Scientist: How does the starting antibody Fv sit on its target, an oxidoreductase molybdopterin binding domain-containing protein from Actinomycetes?

Target: MALLGDLARPTRLTVTALRAWPERDMDVSFECATSGVQRHRFRGPLLYDVLVAAGPAFGPAGRRDRLRFLITVTGLDGHLALLSWAEIDPDFCGAPVLLATWADGAPLDGPGPQLVVPQDRCGARHISGISAVRVAAHLPAPAG

Starting design: VH: QITLKESGPTLVKPTQTLTLTCTFSGFSLDTNFIFLSWIRQPPGKALEWLASILFKDLKDYNPSLKSRLTVTKDTSKNQVVLTMTNMDPVDTATYYCARLDQTAFDYWGQGTLVTVSS VL: DIQMTQSPSSLSTSVGDRVTITCRASQDIYNLLAWYQQKPGKAPKLLIYDADKLQSGVASRFSGSGSGTDFTFTISSLQPEDVATYFCQQSLSDPITFGQGTKLEIK

Structure prediction before any mutation:
Amino acid sequence: MALLGDLARPTRLTVTALRAWPERDMDVSFECATSGVQRHRFRGPLLYDVLVAAGPAFGPAGRRDRLRFLITVTGLDGHLALLSWAEIDPDFCGAPVLLATWADGAPLDGPGPQLVVPQDRCGARHISGISAVRVAAHLPAPAG
Amino acid sequence: QITLKESGPTLVKPTQTLTLTCTFSGFSLDTNFIFLSWIRQPPGKALEWLASILFKDLKDYNPSLKSRLTVTKDTSKNQVVLTMTNMDPVDTATYYCARLDQTAFDYWGQGTLVTVSS
Amino acid sequence: DIQMTQSPSSLSTSVGDRVTITCRASQDIYNLLAWYQQKPGKAPKLLIYDADKLQSGVASRFSGSGSGTDFTFTISSLQPEDVATYFCQQSLSDPITFGQGTKLEIK
């Protein structure tokens, strides 16, 4: 998958590379309109830990500058989900969103990483086969 | 100074196992952004990525060849070993060791030509 | 697998001419494309990474552009030492794949 946007080091990350971060195991439940309640066990690093390592180009105003940043996650099938930076940042919401490398006893090396959004009731943000994660300011910094 | 050098046999018979060693210096496999990779090139043909290894002994393999490939770190530091089983004349190629720095292969060994024939 | 298709497969032109080689990916690879030069009997040499970034120590006459699926490699003024085969490479997903190459010759 690609890391894109306002980053000091835009890059690519494979499922293998993601396993080099500390990984968490999670049991996650969510509702699917077509399949009903889904229960899965995922393993992977925190999205926050991976994105911080890529060096987001926050402005000099500290926490306030982080409020303007969005995370766009795109799957190979074109499915798209948005997160705010504050949603995953420990200084704010600190939701333990994962880039899963393993799901239900199977490695994700073939299919690609999966987004795990454990705070959501609906499973629609659990993007499979991630092709890109973009971190960028939604609106430009105020003039002056 | 970053260097990579391939070593191993230049002639292998069909069905035999190929073992190649990459000796590298000037960098470490100690981050999630640096891989040591094996890439081959049949005469006059495109390059084909075979496998990569990074720190914590994490490995990636080309899915089309995964059942035939093993990549390991040698107990001697700064060596990576490629093993490829059941060699066939179509596997005749120059085999390269290369460093993948995030998105691109920035340093390459000289390569070694491996010929598979009876 | 992501297929990389280069055009043309070979090219013959004069010293001082502008050279253009194209590479097309079978799917969106964003800017995750590299260009390599390979001389006979030698290993590839990285010229351009991330579509348009010049590798350290590479001459400024080499450049790259494009994003998504269509990419262009340019030599602004061909030099005699630029006779080689040129390859593109995607790194979005495994397996990492390369173009079939463009052989560049001088008339």
């Amino acid at each position: 998958m690609a890391l894109l946007g306002d980053l000091a080091r835009p890059t690519r990350l494979t499922v293998t590379a993601l396993r080099a971060w500390p990984e968490r195991d999670m049991d996650v439940s969510f509702e699917c309109a077509t399949s009903g309640v889904q229960r899965h066990r995922f393993r992977g690093p925190l999205l926050y830990d991976v994105l911080v390592a890529a060096g987001p180009a926050f402005g000099p105003a500290g926490r306030r500058d982080r409020l303007r940043f969005l995370i766009t996650v795109t799957g190979l099938d074109g499915h798209l989900a948005l997160l705010s930076w504050a949603e995953i940042d420990p200084d704010f919401c600190g939701a333990p969103v994962l880039l899963a490398t393993w799901a239900d006893g199977a490695p994700l090396d073939g299919p690609g990483p999966q987004l795990v959004v454990p705070q959501d009731r609906c499973g629609a943000r659990h993007i499979s086969g991630i092709s890109a994660v973009r971190v960028a300011a939604h609106l430009p910094a105020p003039a002056g | 100074q970053i260097t990579l050098k391939e070593s191993g046999p230049t002639l292998v018979k069909p069905t035999q196992t190929l073992t190649l060693t990459c000796t590298f210096s000037g960098f470490s496999l100690d981050t999630n952004f640096i891989f040591l990779s094996w890439i081959r090139q049949p005469p006059g043909k495109a390059l084909e990525w075979l496998a990569s290894i990074l720190f914590k002994d994490l490995k990636d393999y080309n899915p089309s060849l995964k059942s035939r490939l093993t990549v390991t770190k040698d107990t001697s530091k700064n060596q990576v070993v490629l093993t490829m089983t059941n060699m066939d004349p179509v596997d005749t190629a120059t085999y390269y060791c290369a460093r993948l720095d995030q998105t691109a292969f920035d340093y390459w060994g000289q390569g070694t030509l491996v010929t598979v024939s009876s | 697998d992501i297929q990389m298709t280069q055009s043309p497969s070979s090219l013959s032109t004069s010293v001082g001419d502008r050279v253009t080689i194209t590479c097309r990916a079978s799917q969106d690879i964003y800017n995750l494309l590299a260009w390599y030069q390979q001389k006979p009997g030698k290993a590839p040499k990285l010229l351009i990474y991330d579509a348009d970034k010049l590798q350290s120590g590479v001459a400024s006459r080499f450049s790259g552009s494009g994003s998504g699926t269509d990419f262009t490699f340019t030599i602004s003024s061909l030099q005699p030492e630029d006779v080689a085969t040129y390859f593109c490479q995607q790194s979005l997903s495994d397996p990492i794949t390369f173009g079939q190459g463009t052989k560049l010759e001088i008339k």

Colleague: All structures and outcomes here are computed, not measured. Numbering runs sequentially along each chain. The heavy loops cover the target from strand residue Thr11 through a short helix to Trp21. The light loops meet target Arg12 and strands carrying Ala2, Leu4 and Ser131.

Scientist: What about light Y30H+S91R? Tyr30 touches target Leu4 and Ala132 and hydrogen-bonds to Ser131, while the Ser91 backbone bonds to target Arg12.

Colleague: This candidate is predicted to bind far worse, with no reliable pose. A smaller ring or a positive charge beside target Arg12 could be responsible.

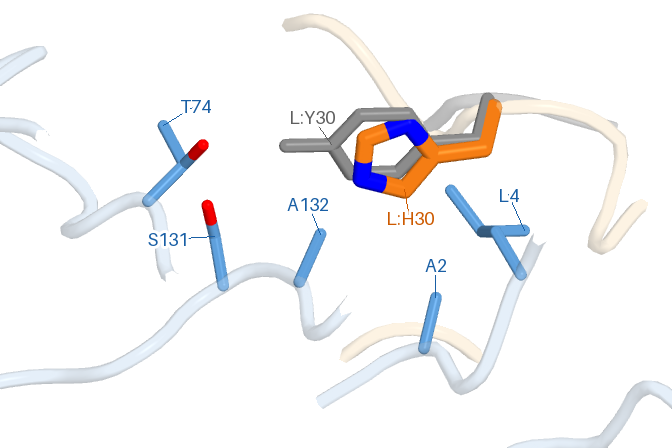
Light Y30H overlaid on the earlier pose, with the old side chain gray, the new orange, and target residues including Leu4 and Ser131 blue. These views use one predicted model apiece and draw its polar contacts as dashes; the description keeps to bonds found in a majority of the models.

Scientist: And heavy D60T+Q102E? Asp60 hydrogen-bonds to target Thr14 and Thr16, and Gln102 rests against target Thr11.

Colleague: The pair is predicted to destabilize the complex greatly. The placement becomes uncertain, and neither replacement can be singled out.

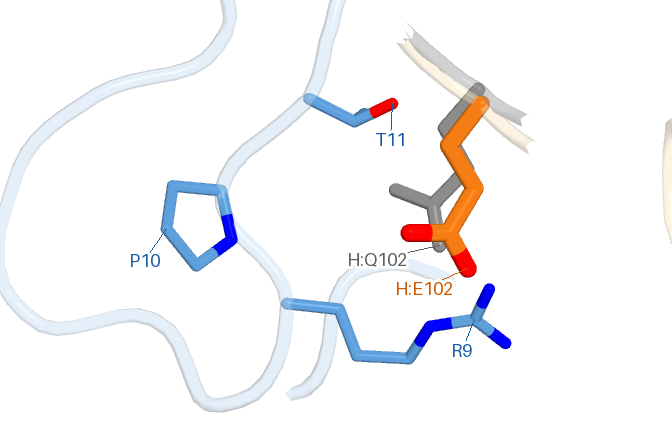
Heavy Q102E overlaid on the earlier pose, near target Arg9, Pro10 and Thr11.

Scientist: Heavy Asn32 lies against target Ala20 and Trp21, and heavy Gln102 against Thr11. How does N32F+Q102P fare?

Colleague: It is predicted to bind worse. Phe32 keeps target Trp21 and Pro102 keeps target Thr11, so the contacts explain little. Proline may constrain the loop unfavorably.

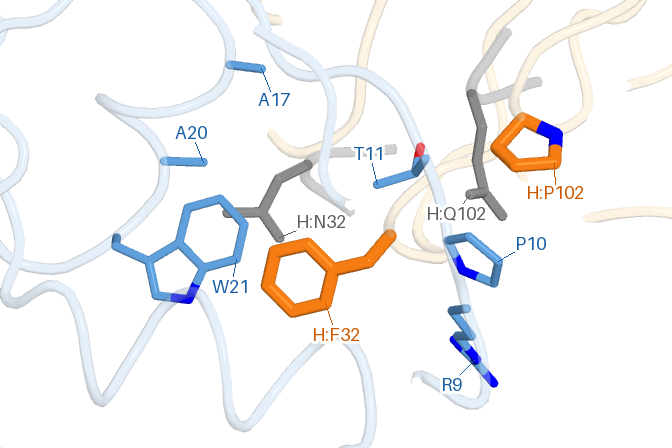
Heavy N32F+Q102P with target Thr11, Ala20 and Trp21.

Scientist: What of light L92N, where leucine covers target Met1 and Ala2?

Colleague: That is predicted to be very harmful, leaving no dependable pose. A polar amide probably suits this nonpolar patch poorly.

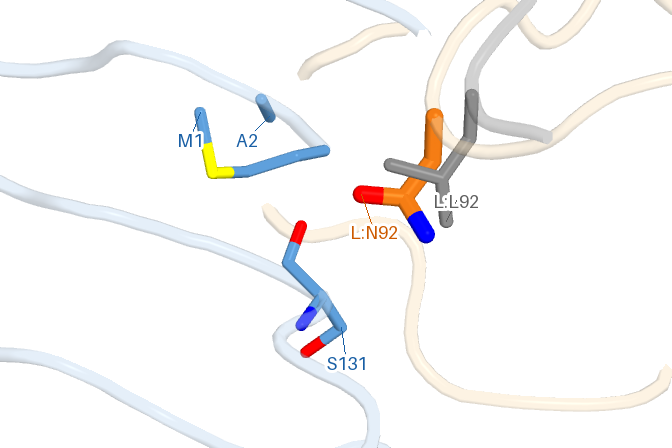
Light L92N beside target Met1 and Ala2.

Scientist: And heavy D60T alone, replacing the partner of target Thr14 and Thr16?

Colleague: It is predicted to bind far more weakly, and the pose is unresolved. Despite the like charge of target Asp109 nearby, the carboxylate seems valuable for accepting hydrogen bonds from the threonines. This replacement could account for the earlier D60T+Q102E result.

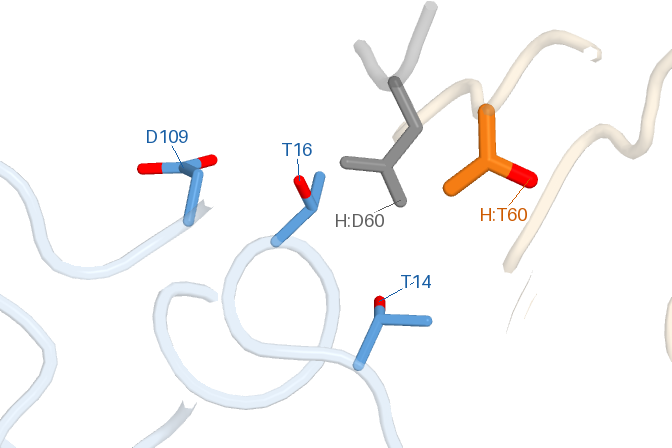
Heavy D60T with target Thr14, Thr16 and Asp109.

Scientist: How about heavy F35R+T103S? Phe35 contacts target Ala17, and Thr103 contacts target Thr11 and Arg12.

Colleague: Together they are predicted to be strongly harmful. No trustworthy arrangement emerges. Burying a charge might be costly, as might losing threonine's methyl group.

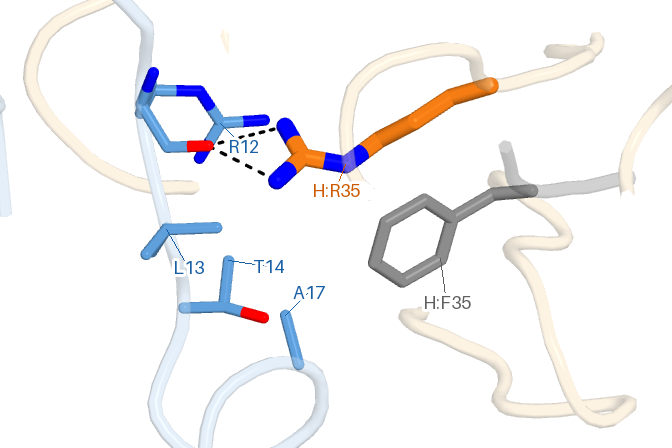
Heavy F35R near target Arg12, Leu13 and Ala17.

Scientist: Take heavy L58H + light D50I. Leu58 leans on target Arg19 and Ala20, while Asp50 grazes target Pro10.

Colleague: This candidate is predicted to bind much worse and cannot be placed reliably. Histidine may fit the helix less well than leucine, but the effects are not separated.

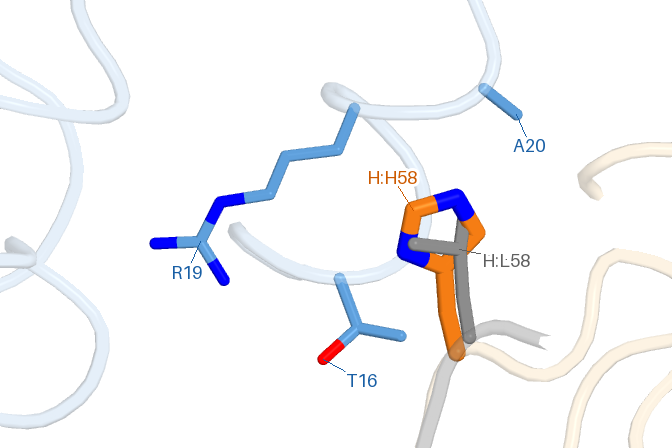
Heavy L58H with target Thr16, Arg19 and Ala20.

Scientist: Light Leu32 touches target Ala2. What does L32F do?

Colleague: It is predicted to destabilize the complex. The ring also reaches target Leu4, Pro10 and Thr11, but light Tyr30 loses its hydrogen bond and packing with target Ser131. The added bulk apparently disturbs a useful neighbor.

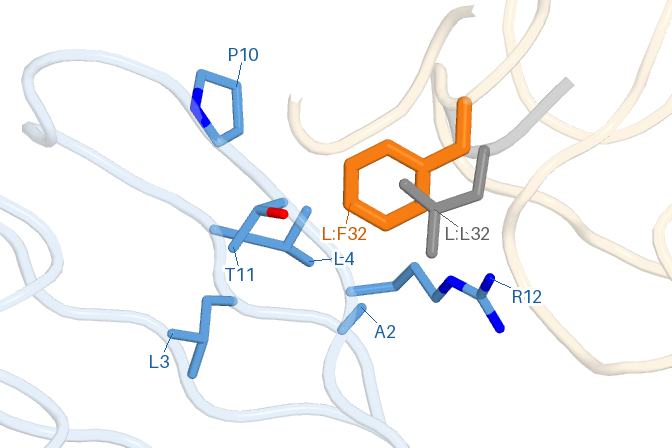
Light L32F among target Ala2, Leu4, Pro10 and Thr11.

Scientist: And heavy N32F alone, at the asparagine against target Ala20 and Trp21?

Colleague: It is predicted to bind more tightly and replaces the start as the best design so far. Phe32 meets target Trp21, plausibly a favorable aromatic pairing. Heavy Phe33, heavy Leu54 and light Leu32 also gain target Arg9, Ala17 and Arg12, respectively. That implicates proline in the earlier N32F+Q102P result.

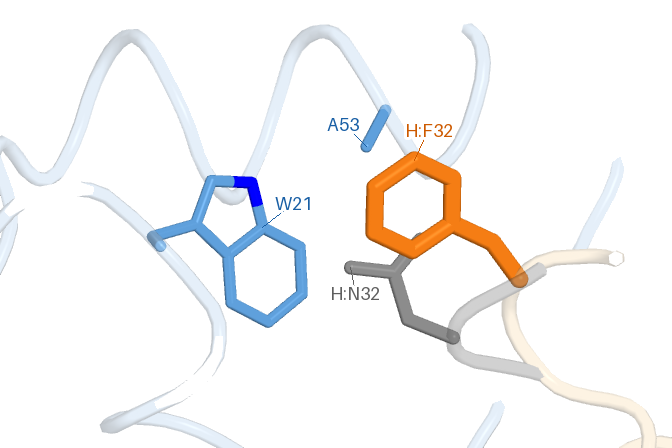
Heavy N32F near target Trp21 and Ala53, with the old binder overlaid on the new pose.

Scientist: In that design, light Leu32 touches target Ala2 and Arg12. What about L32I?

Colleague: It is predicted to be harmless, without benefit, so leucine stays. Ile32 keeps only target Ala2, while light Ser91 picks up packing on Arg12. A similarly sized aliphatic group seems to suffice.

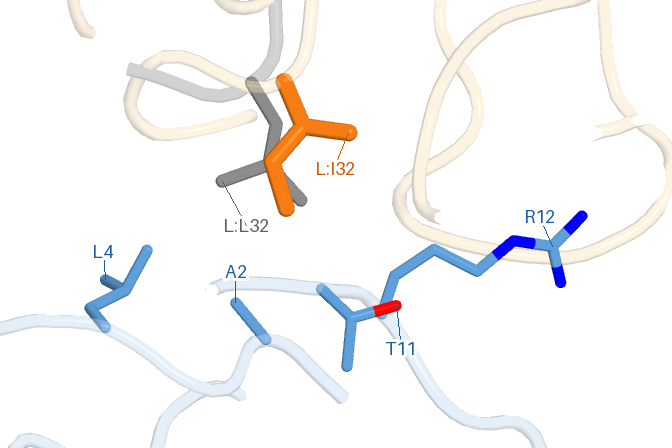
Light L32I with target Ala2 and Arg12.

Scientist: Consider heavy D101G + light S91K. Asp101 has no steady target partner, and Ser91 has its backbone bond to target Arg12.

Colleague: The combination is predicted to bind far worse, with no settled pose. Lysine could repel target Arg12, or glycine could loosen the heavy loop.

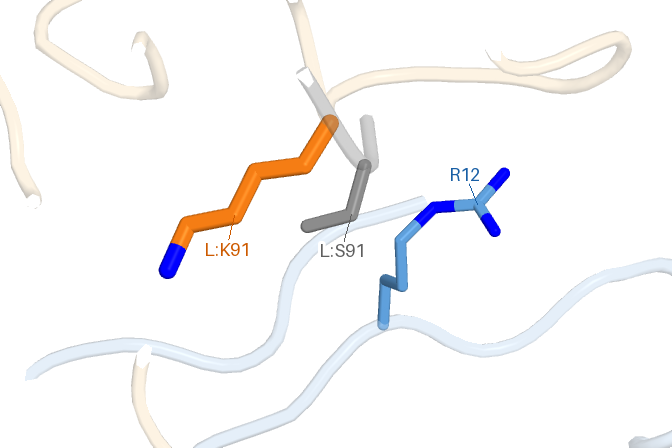
Light S91K beside target Arg12.

Scientist: What about heavy Q102Y + light S91W? Gln102 now touches target Arg9 and Thr11, bonds to the Pro10 backbone, and bonds to Thr11 through its own backbone. Ser91 still holds target Arg12.

Colleague: They are predicted to destabilize the complex severely, leaving the contacts uncertain. Crowding is plausible. Every larger residue at light 91 has accompanied a steep decline, though always alongside another replacement.

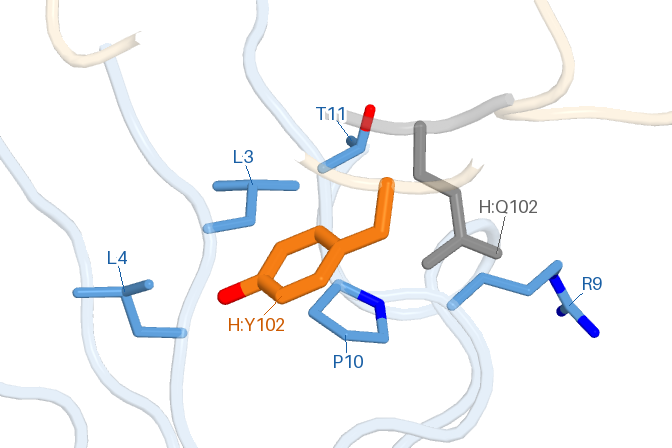
Heavy Q102Y overlaid on the earlier pose, near target Arg9, Pro10 and Thr11.

Scientist: And heavy Q102G, removing that side chain from target Arg9, Pro10 and Thr11?

Colleague: It is predicted to bind about as well, and glutamine is retained. Glycine preserves the backbone hydrogen bond to target Thr11. The backbone may therefore matter most here, which fits the trouble with proline, a residue lacking an amide hydrogen.

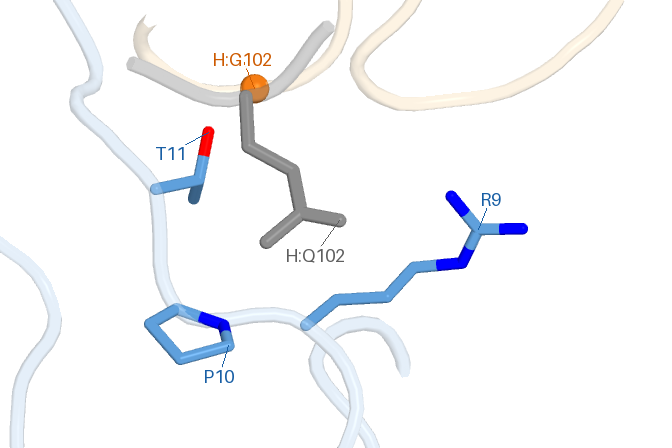
Heavy Q102G with target Arg9, Pro10 and Thr11.

Scientist: Light Ser93 brushes target Arg12, and light Asp94 forms a salt bridge with it. How does S93L+D94N do?

Colleague: The pair is predicted to be helpful and joins the best design so far. Asn94 hydrogen-bonds to target Arg12, while Leu93 skims target Arg12 and Leu76. A neutral amide may be cheaper to bury than a carboxylate, but the contacts do not clearly explain the gain, and neither replacement is isolated.

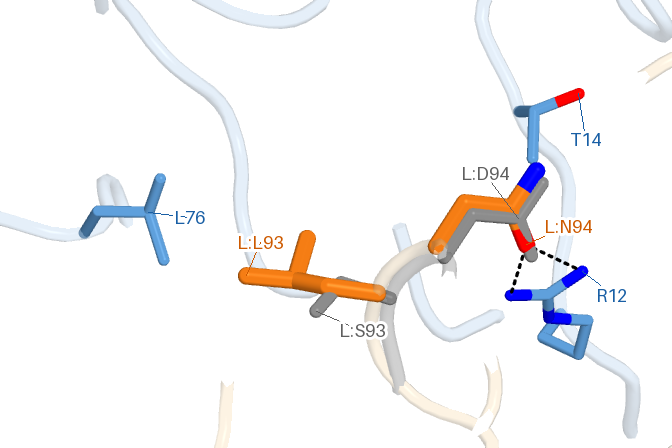
Light S93L+D94N with target Arg12, Thr14 and Leu76.

Scientist: What about heavy F33R? Phe33 sits among target Arg9, Thr11, Leu13, Trp21, Ala53 and Ala54.

Colleague: This candidate is predicted to bind much more weakly. Arg33 finds no lasting contact, and heavy Leu54 and Lys56 lose interactions with the target helix. The largely nonpolar pocket probably accommodates a charge poorly.

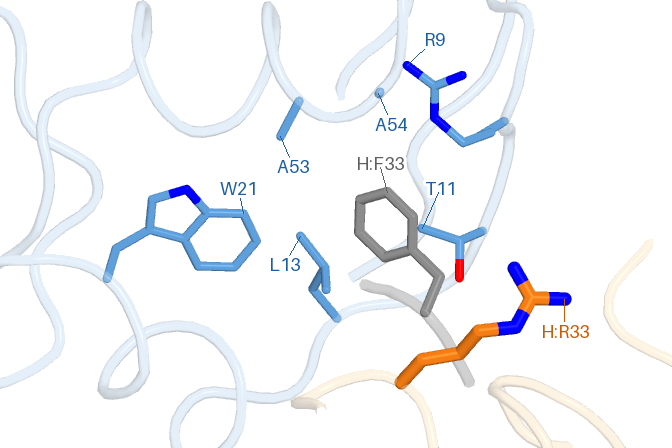
Heavy F33R among target Leu13, Trp21, Ala53 and Ala54.

Scientist: And heavy F35Y+F55K? Phe35 has no consistent contact in this design, and Phe55 only grazes target Ala20.

Colleague: They are predicted to stabilize the complex, and both carry forward. Tyr35 hydrogen-bonds to the target Arg12 backbone and touches Ala17. Heavy Lys55 and Phe32 settle against target Ala20, and heavy Gln102 picks up backbone bonds with target Thr11 and Arg12. The added hydroxyl may anchor the strand, though either replacement could contribute.

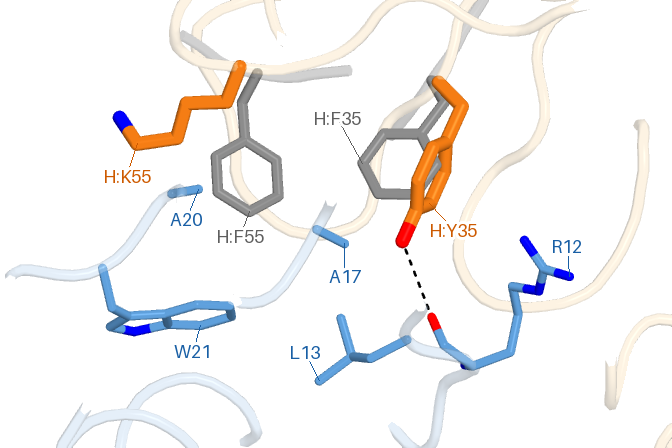
Heavy F35Y+F55K with target Arg12, Ala17 and Ala20.

Scientist: Heavy Ile34 makes no regular target contact. What does I34L do?

Colleague: It is predicted to be neutral, so isoleucine remains. Leucine does not engage the target either, which probably explains the similarity.

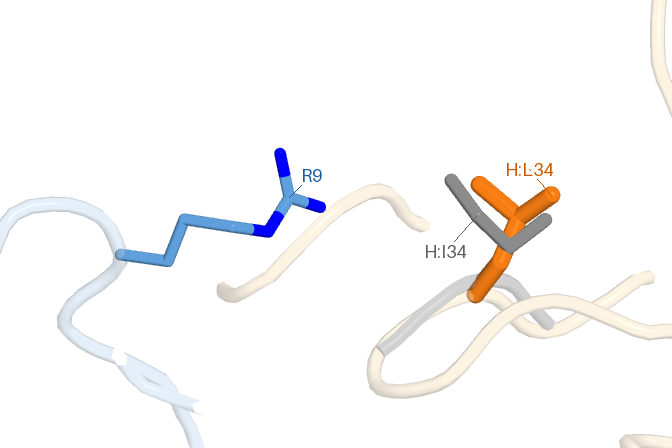
Heavy I34L with target Arg9.

Scientist: Which design comes out best overall, and what does this target want?

Colleague: The one with heavy N32F+F35Y+F55K and light S93L+D94N. It is predicted to bind far better than the start, with a confidently modelled interface.

Final design: VH: QITLKESGPTLVKPTQTLTLTCTFSGFSLDTFFIYLSWIRQPPGKALEWLASILKKDLKDYNPSLKSRLTVTKDTSKNQVVLTMTNMDPVDTATYYCARLDQTAFDYWGQGTLVTVSS VL: DIQMTQSPSSLSTSVGDRVTITCRASQDIYNLLAWYQQKPGKAPKLLIYDADKLQSGVASRFSGSGSGTDFTFTISSLQPEDVATYFCQQSLLNPITFGQGTKLEIK

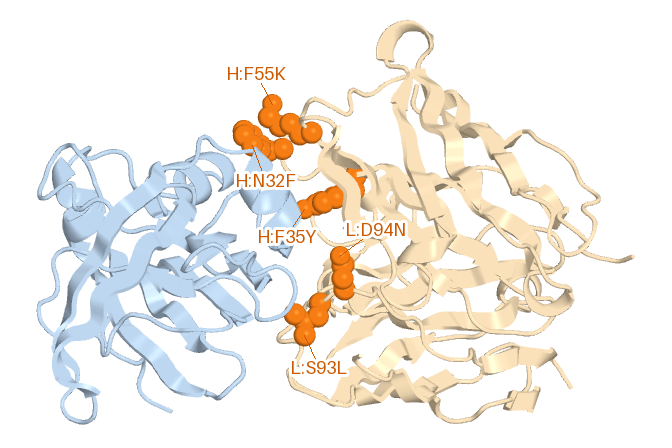
The whole final complex, with the target pale blue, the binder pale orange, and side chains differing from the start as orange spheres.

Colleague: The predictions favor aromatic rings at heavy 32 and 33 around target Trp21, aspartate at heavy 60 for target Thr14 and Thr16, and leucine at light 92 over target Met1 and Ala2. Light 32 does best with a moderate aliphatic side chain that leaves light Tyr30 on target Ser131. Heavy 102 seems mainly to need an available backbone.

With evidence only from paired replacements, they also favor neutral hydrogen-bond partners around target Arg12, namely heavy Tyr35, light Ser91 and light Asn94, along with heavy Leu58 on the helix. They argue against arginine at heavy 33, threonine at heavy 60, proline at heavy 102, phenylalanine at light 32, asparagine at light 92 and, less certainly, bulky or positive side chains at light 91.